Scientist: The target is the BAG domain of Arabidopsis thaliana BAG family molecular chaperone regulator 7: DLAIAKTKLKELRASFHNFSYRRLIARDGEERQKFSEKIIVLLLTVDAIEGVDVMVRGAKRSMVDELEAMLDVVDPQP

The starting nanobody, numbered sequentially, is: QLQLVESGGGLVQAGGSMRLSCAASGTSSYDIIGWHRQAPGKQRELVAKIYRGYTLYDDSVKGRFTISRDNTKNTVYLQMNSLKVEDTAVYYCAARPRIGSPVDYWGQGTQVTVSS

The two are predicted to dock like this:
Amino acid sequence: DLAIAKTKLKELRASFHNFSYRRLIARDGEERQKFSEKIIVLLLTVDAIEGVDVMVRGAKRSMVDELEAMLDVVDPQP
Amino acid sequence: QLQLVESGGGLVQAGGSMRLSCAASGTSSYDIIGWHRQAPGKQRELVAKIYRGYTLYDDSVKGRFTISRDNTKNTVYLQMNSLKVEDTAVYYCAARPRIGSPVDYWGQGTQVTVSS
């Protein structure tokens, strides 16, 4: 579960930092909404990962922090 | 400190409607807030949750229940329509103060009884 989430985060991170993709979502609201929904889905997936282990909790916090930062840029809070 | 107080439960006839309220002081837009329910002899189950305006529902309540949040009142609602006898349960409001947090906060629960 954690490994799958890390792989999906890597894909979203790559897209977020891709110059051509950033230009696409800046001008195309439909594509921007799709990207935001992917971020939200992953956030909820990460939230559902069980574990009290320090390493699991640390990984979840790190992924959540990064995902929320991207979301705040592409779909700011209303 | 995050605190949750449910209200609005009671007795209702099948087919009727009821709105539950959860006063969720100390919450923010970063919280996941949701409703769970526990029928007699059953495990507690998720009914609905809301995060930054995005909502998720258990399949058994889709189209009948609506979760919503009023940030100006720090209140989360569960509007229940087309109620069925099988919706009878104690309904709990729950909040996770941040996505990824290991701790959930729970309200005391409110009884919803649906009679035929």

Colleague: All structures and outcomes here are computed, and none is confirmed by experiment.

Scientist: The first step is Tyr30→Ile/Ile32→Tyr/Ile99→Tyr in the binder. Tyr30 and Ile32 only graze the target, while Ile99 rests against target Leu43, Asp47 and Val64. What happens?

Colleague: It is predicted to bind worse, so the starting design remains the incumbent. No reliable pose emerges to explain why.

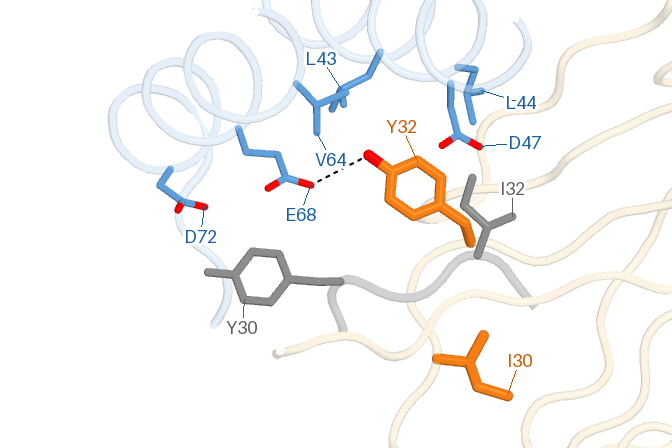
Tyr30→Ile/Ile32→Tyr, with old side chains gray, new ones orange, and target residues, including Leu44, Asp47 and Asp72, blue. In every panel, a dashed line is a polar contact in that particular model; the text goes by what most predictions agree on, which may be fewer bonds.

Scientist: And Tyr54→Glu/Arg96→Lys? Tyr54 lies against target Glu37 and Ile40, and Arg96 forms a salt bridge with target Asp47.

Colleague: This is predicted to bind far better and becomes the incumbent. Lys96 keeps the bridge, Glu54 adds target Val41, and binder Arg52 gains target Ile40 and Asp75. Better packing may outweigh the repulsion between Glu54 and target Glu37, though neither mutation is isolated.

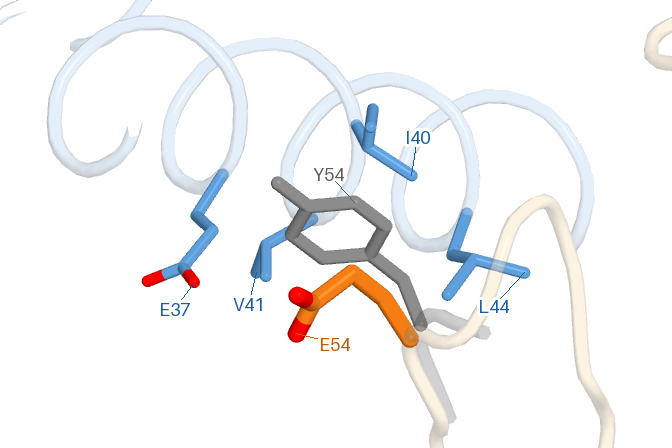
Tyr54→Glu beside target Glu37, Ile40 and Val41, with the old binder overlaid on the new pose.

Scientist: What about Tyr51→Phe/Glu54→Gly/Thr55→Ser in CDR2? Tyr51 hydrogen-bonds to target Glu68, Glu54 covers target Glu37, Ile40 and Val41, and Thr55 brushes target Leu44.

Colleague: That is a poorer predicted binder. Phe51 retains only target Leu44, and Gly54 and Ser55 make little contact. Glycine has no side chain, so lost packing is a plausible cause.

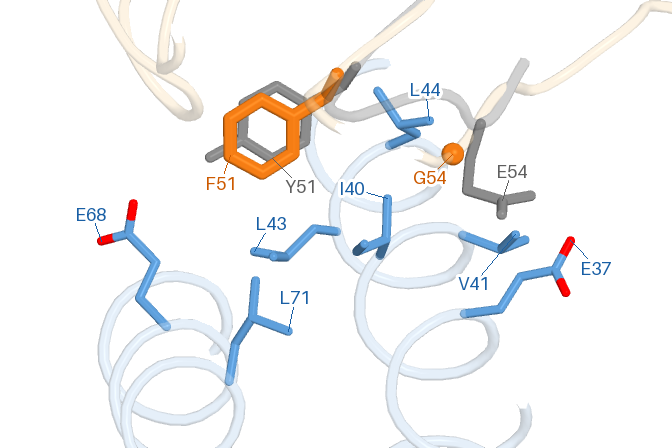
Tyr51→Phe/Glu54→Gly near target Ile40, Leu44 and Glu68.

Scientist: Take Arg52→Gln/Ile99→Trp/Gly100→His. Arg52 pairs with target Asp75, Ile99 meets target Leu43, and the Gly100 backbone hydrogen-bonds to target Asp47.

Colleague: Together they are predicted to be damaging. Trp99 and His100 reach more of the target, including Val64, but the bonds from Arg52 and Gly100 disappear. Extra bulk apparently cannot replace them.

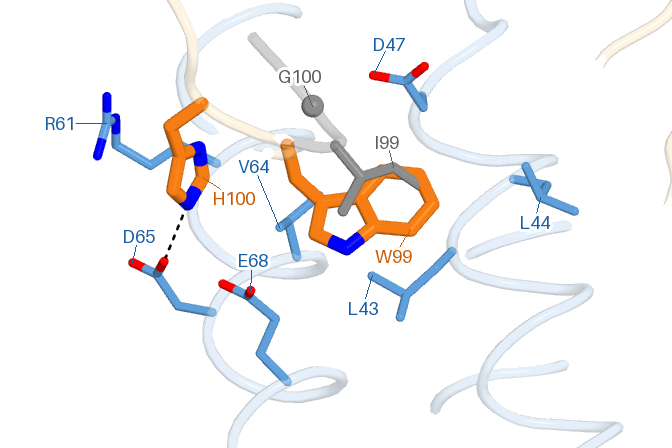
Ile99→Trp/Gly100→His among target Leu43, Asp47, Val64 and Asp65.

Scientist: How does Ser28→Val/Ile32→Val/Glu54→Gly fare? Of these, only Glu54 has steady contacts, around target Ile40.

Colleague: It is predicted to bind more weakly. The valines add little, Gly54 scarcely reaches the surface, and binder Arg52 leaves target Ile40, again suggesting that this hydrophobic patch needs covering.

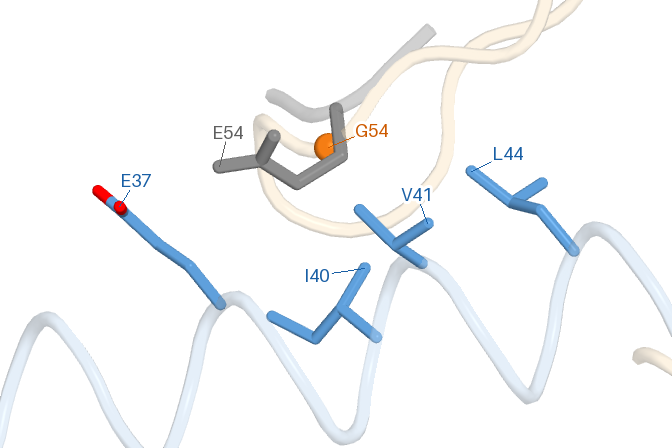
Glu54→Gly beside target Glu37, Ile40 and Val41.

Scientist: And Ile99→Lys/Gly100→Lys, where both original CDR3 residues engage target Asp47?

Colleague: The pair is predicted to be very harmful. Lys99 forms salt bridges with target Glu68 and Asp72, while Lys100 finds no steady partner. These charge pairs probably cannot repay the lost hydrophobic contact and backbone hydrogen bond.

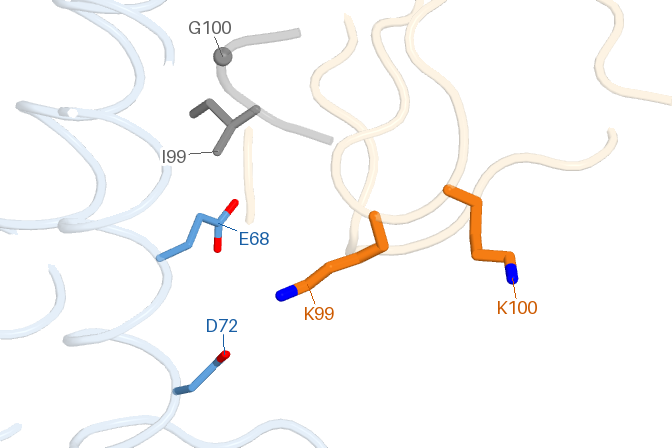
Ile99→Lys/Gly100→Lys with target Glu68 and Asp72, the old binder overlaid on the new pose.

Scientist: Consider Ile33→Asn/Glu54→Tyr/Ile99→Leu. Ile33 has no steady contact, Glu54 reaches target Val41, and Ile99 sits on target Leu43.

Colleague: It is predicted to bind far worse. Leu99 keeps similar contacts, but Tyr54 trades target Val41 for a hydrogen bond to target Gln33, and binder Lys49 loses packing against target Leu44 and Ala48. Polar Asn33 might also unsettle the nanobody's fold.

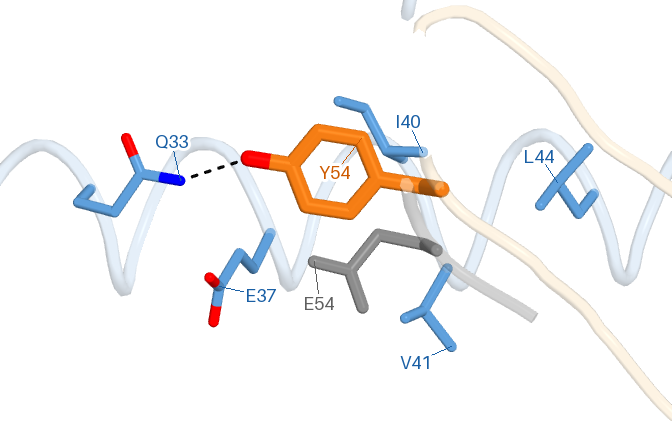
Glu54→Tyr near target Gln33, Glu37 and Val41.

Scientist: What of Glu54→Gly/Thr55→Ala, where Glu54 covers target Ile40 and Val41 and Thr55 skims target Leu44?

Colleague: This step is predicted to be harmful. Both new residues make only glancing contact, and binder Arg52 swaps target Ile40 and Asp75 for Glu68 and Asp72. Gly54 is the recurring suspect, although it never appears alone.

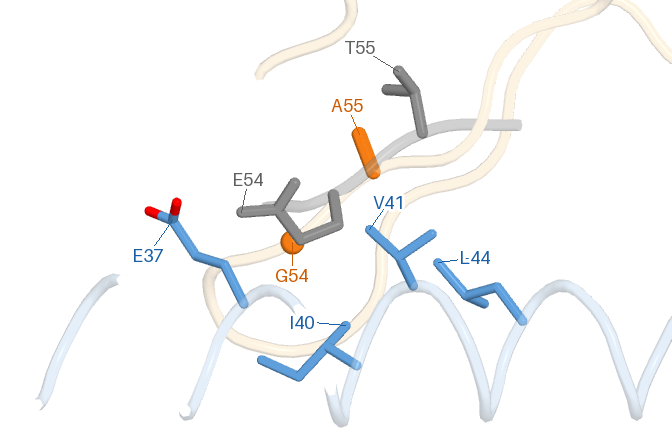
Glu54→Gly/Thr55→Ala beside target Ile40, Val41 and Leu44.

Scientist: And Glu54→Tyr/Ile99→Leu, changing the residues on target Val41 and Leu43 while keeping binder Ile33?

Colleague: It is a poorer predicted binder than the incumbent. Leu99 holds target Leu43 and Asp47, but Tyr54 misses target Val41, and binder Arg52 loses target Ile40 and Asp75. Glutamate may seat CDR2 better.

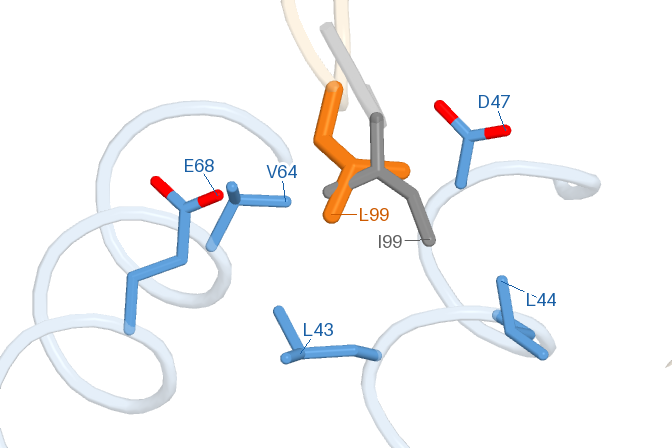
Ile99→Leu near target Leu43, Asp47 and Val64.

Scientist: How about Glu54→Arg/Gly100→Tyr/Ser101→Ala? Glu54 is close to target Glu37, and Gly100 bonds to target Asp47, which Ser101 grazes.

Colleague: It is predicted to bind far more weakly. Arginine might seem suited to an acidic neighbor, but the pose is too uncertain for contacts to explain the result.

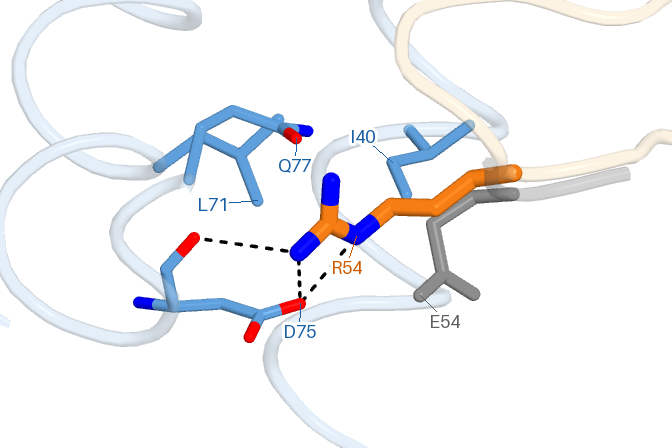
Glu54→Arg with target Ile40, Leu71 and Asp75, the old binder overlaid on the new pose.

Scientist: Now Tyr51→Phe/Ser101→Asp. Tyr51 lies on target Ile40 and Leu44 and bonds to target Glu68, while Ser101 brushes target Asp47.

Colleague: These are predicted to be tolerated, with no real change, so the incumbent stays. Phe51 loses the hydrogen bond but adds target Leu43, and Asp101 pairs with target Arg61. Gains and losses may cancel.

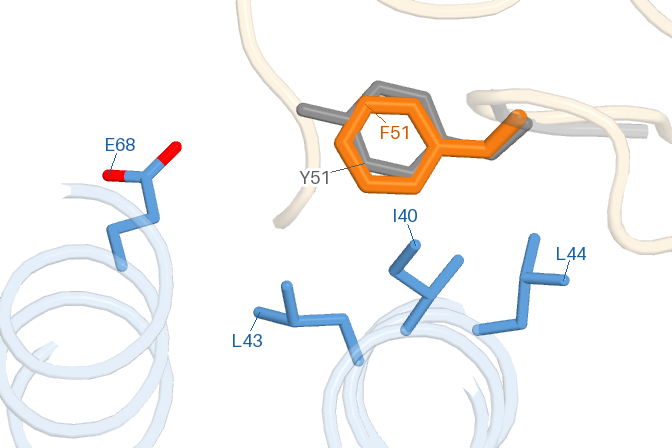
Tyr51→Phe among target Ile40, Leu43, Leu44 and Glu68.

Scientist: And Ile32→Val/Tyr51→Phe/Ser101→Asp, the same pair plus a mutation at a position without steady contact?

Colleague: This is predicted to bind slightly more tightly and becomes the incumbent. Phe51 covers target Ile40, Leu43 and Leu44, while Asp101 only skims the surface. Val32 distinguishes this step from the previous one, yet has no steady contact to explain the small gain.

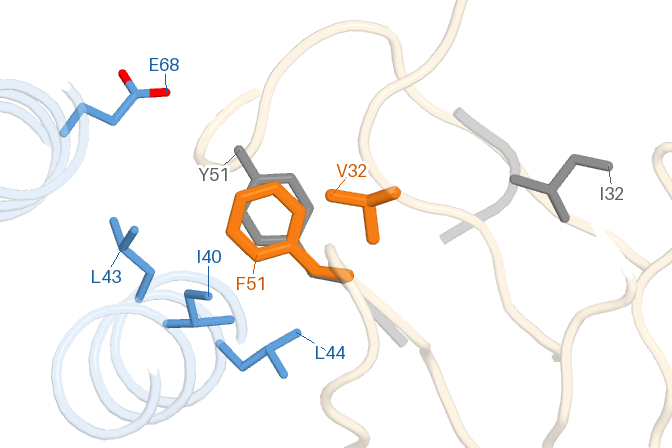
Ile32→Val/Tyr51→Phe with target Ile40, Leu43 and Leu44.

Scientist: What does Lys49→Tyr/Arg52→Val do? Lys49 forms a salt bridge with target Asp47, and Arg52 with target Asp75.

Colleague: It gives a far poorer predicted binder. Both bridges vanish, Val52 holds only target Gln77, and the pose shifts, taking binder Phe51 off target Ile40 and Leu43. The long, positive side chains probably help position CDR2.

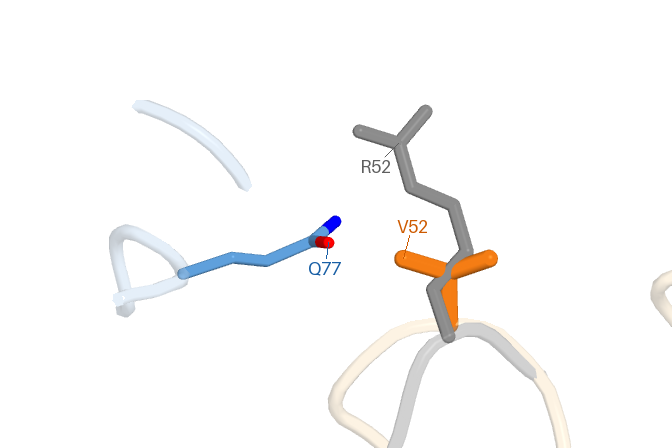
Arg52→Val beside target Gln77, with the old binder overlaid on the new pose.

Scientist: And Ser28→Gly/Asp31→Glu in CDR1? Ser28 has no steady partner, and Asp31 sits near target Glu68.

Colleague: They are predicted to be harmless but no improvement, and are not kept. Gly28 also lacks a partner and Glu31 faces the same negative charge, which may be why little changes.

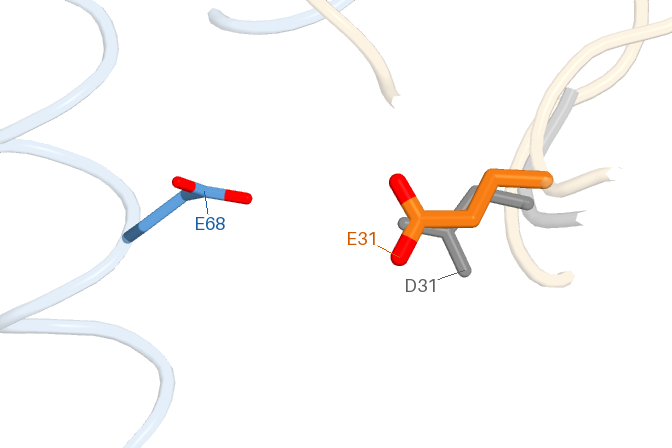
Asp31→Glu near target Glu68.

Scientist: What about Asp31→Glu/Pro97→Ile? Asp31 neighbors target Glu68, and Pro97 makes no lasting contact.

Colleague: This is predicted to be advantageous and becomes the incumbent. Glu31 stays near that acid and Ile97 has no steady contact, but binder Lys96 now nestles against target Asp47. Since Glu31 brings no gain alongside Gly28, replacing the rigid proline may let CDR3 settle, though that is an inference.

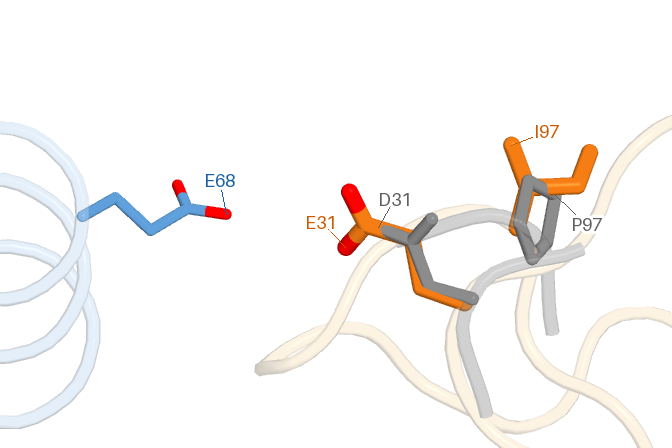
Asp31→Glu/Pro97→Ile with target Glu68.

Scientist: Take Ile33→Met/Thr55→Ala. Ile33 lacks steady contact, and Thr55 grazes target Leu44.

Colleague: It is predicted to bind about equally well, so the incumbent stands. Met33 and Ala55 remain just as peripheral, which probably explains the tolerance.

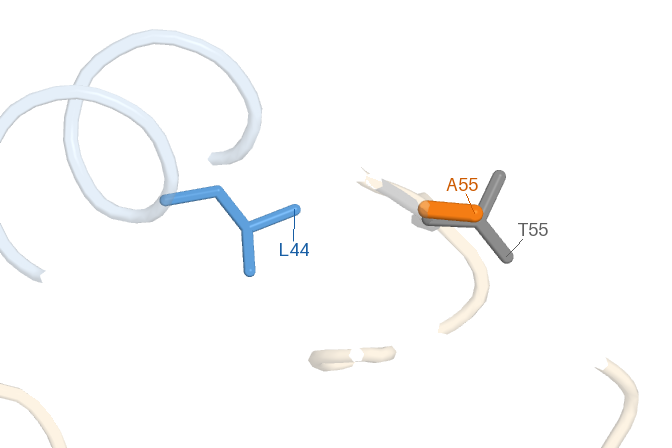
Thr55→Ala beside target Leu44.

Scientist: And Gly100→Glu/Asp101→His? The Gly100 backbone bonds to target Asp47, which Asp101 lightly touches.

Colleague: These are predicted to be severely damaging. The backbone bond goes, His101 has no steady partner, and Glu100 lies against target Val64, near negatively charged target Glu68. Repulsion may contribute, but every replacement of Gly100 accompanies a setback, suggesting that the loop needs glycine's small size or flexibility.

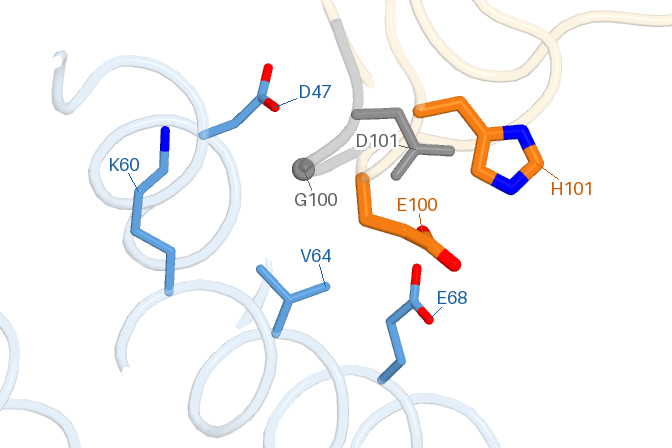
Gly100→Glu/Asp101→His near target Asp47, Val64 and Glu68.

Scientist: Which design is best overall?

Colleague: The incumbent carrying Asp31→Glu/Ile32→Val/Tyr51→Phe/Tyr54→Glu/Arg96→Lys/Pro97→Ile/Ser101→Asp. It is predicted to bind far better than the start, with a confidently modelled interface.

Its sequence is: QLQLVESGGGLVQAGGSMRLSCAASGTSSYEVIGWHRQAPGKQRELVAKIFRGETLYDDSVKGRFTISRDNTKNTVYLQMNSLKVEDTAVYYCAAKIRIGDPVDYWGQGTQVTVSS

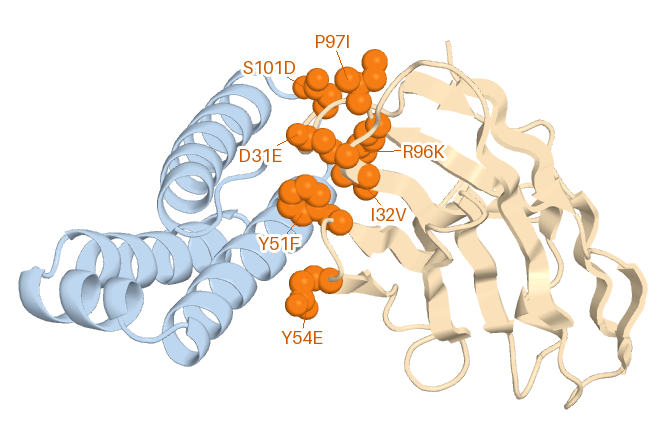
The final complex, with the target pale blue, the binder pale orange, and side chains that differ from the start as orange spheres.

Scientist: So what does this target want from a binder?

Colleague: The predictions favor covering the target's helical patch of Ile40, Val41, Leu43 and Leu44 with hydrophobic binder residues Phe51, Leu56 and Ile99, helped by the Glu54 side chain. They also favor long, positive side chains facing the target's aspartates: binder Lys49 and Lys96 at Asp47, and binder Arg52 at Asp75. Binder Gly100 adds a backbone bond to target Asp47.

They disfavor combinations that strip the charges from binder positions 49 and 52, put glycine, tyrosine or arginine at 54, or place bulky aromatic or charged residues at 99 and 100. Those mutations come in groups, so individual blame is uncertain, but new contacts elsewhere do not appear to make up for losing these anchors.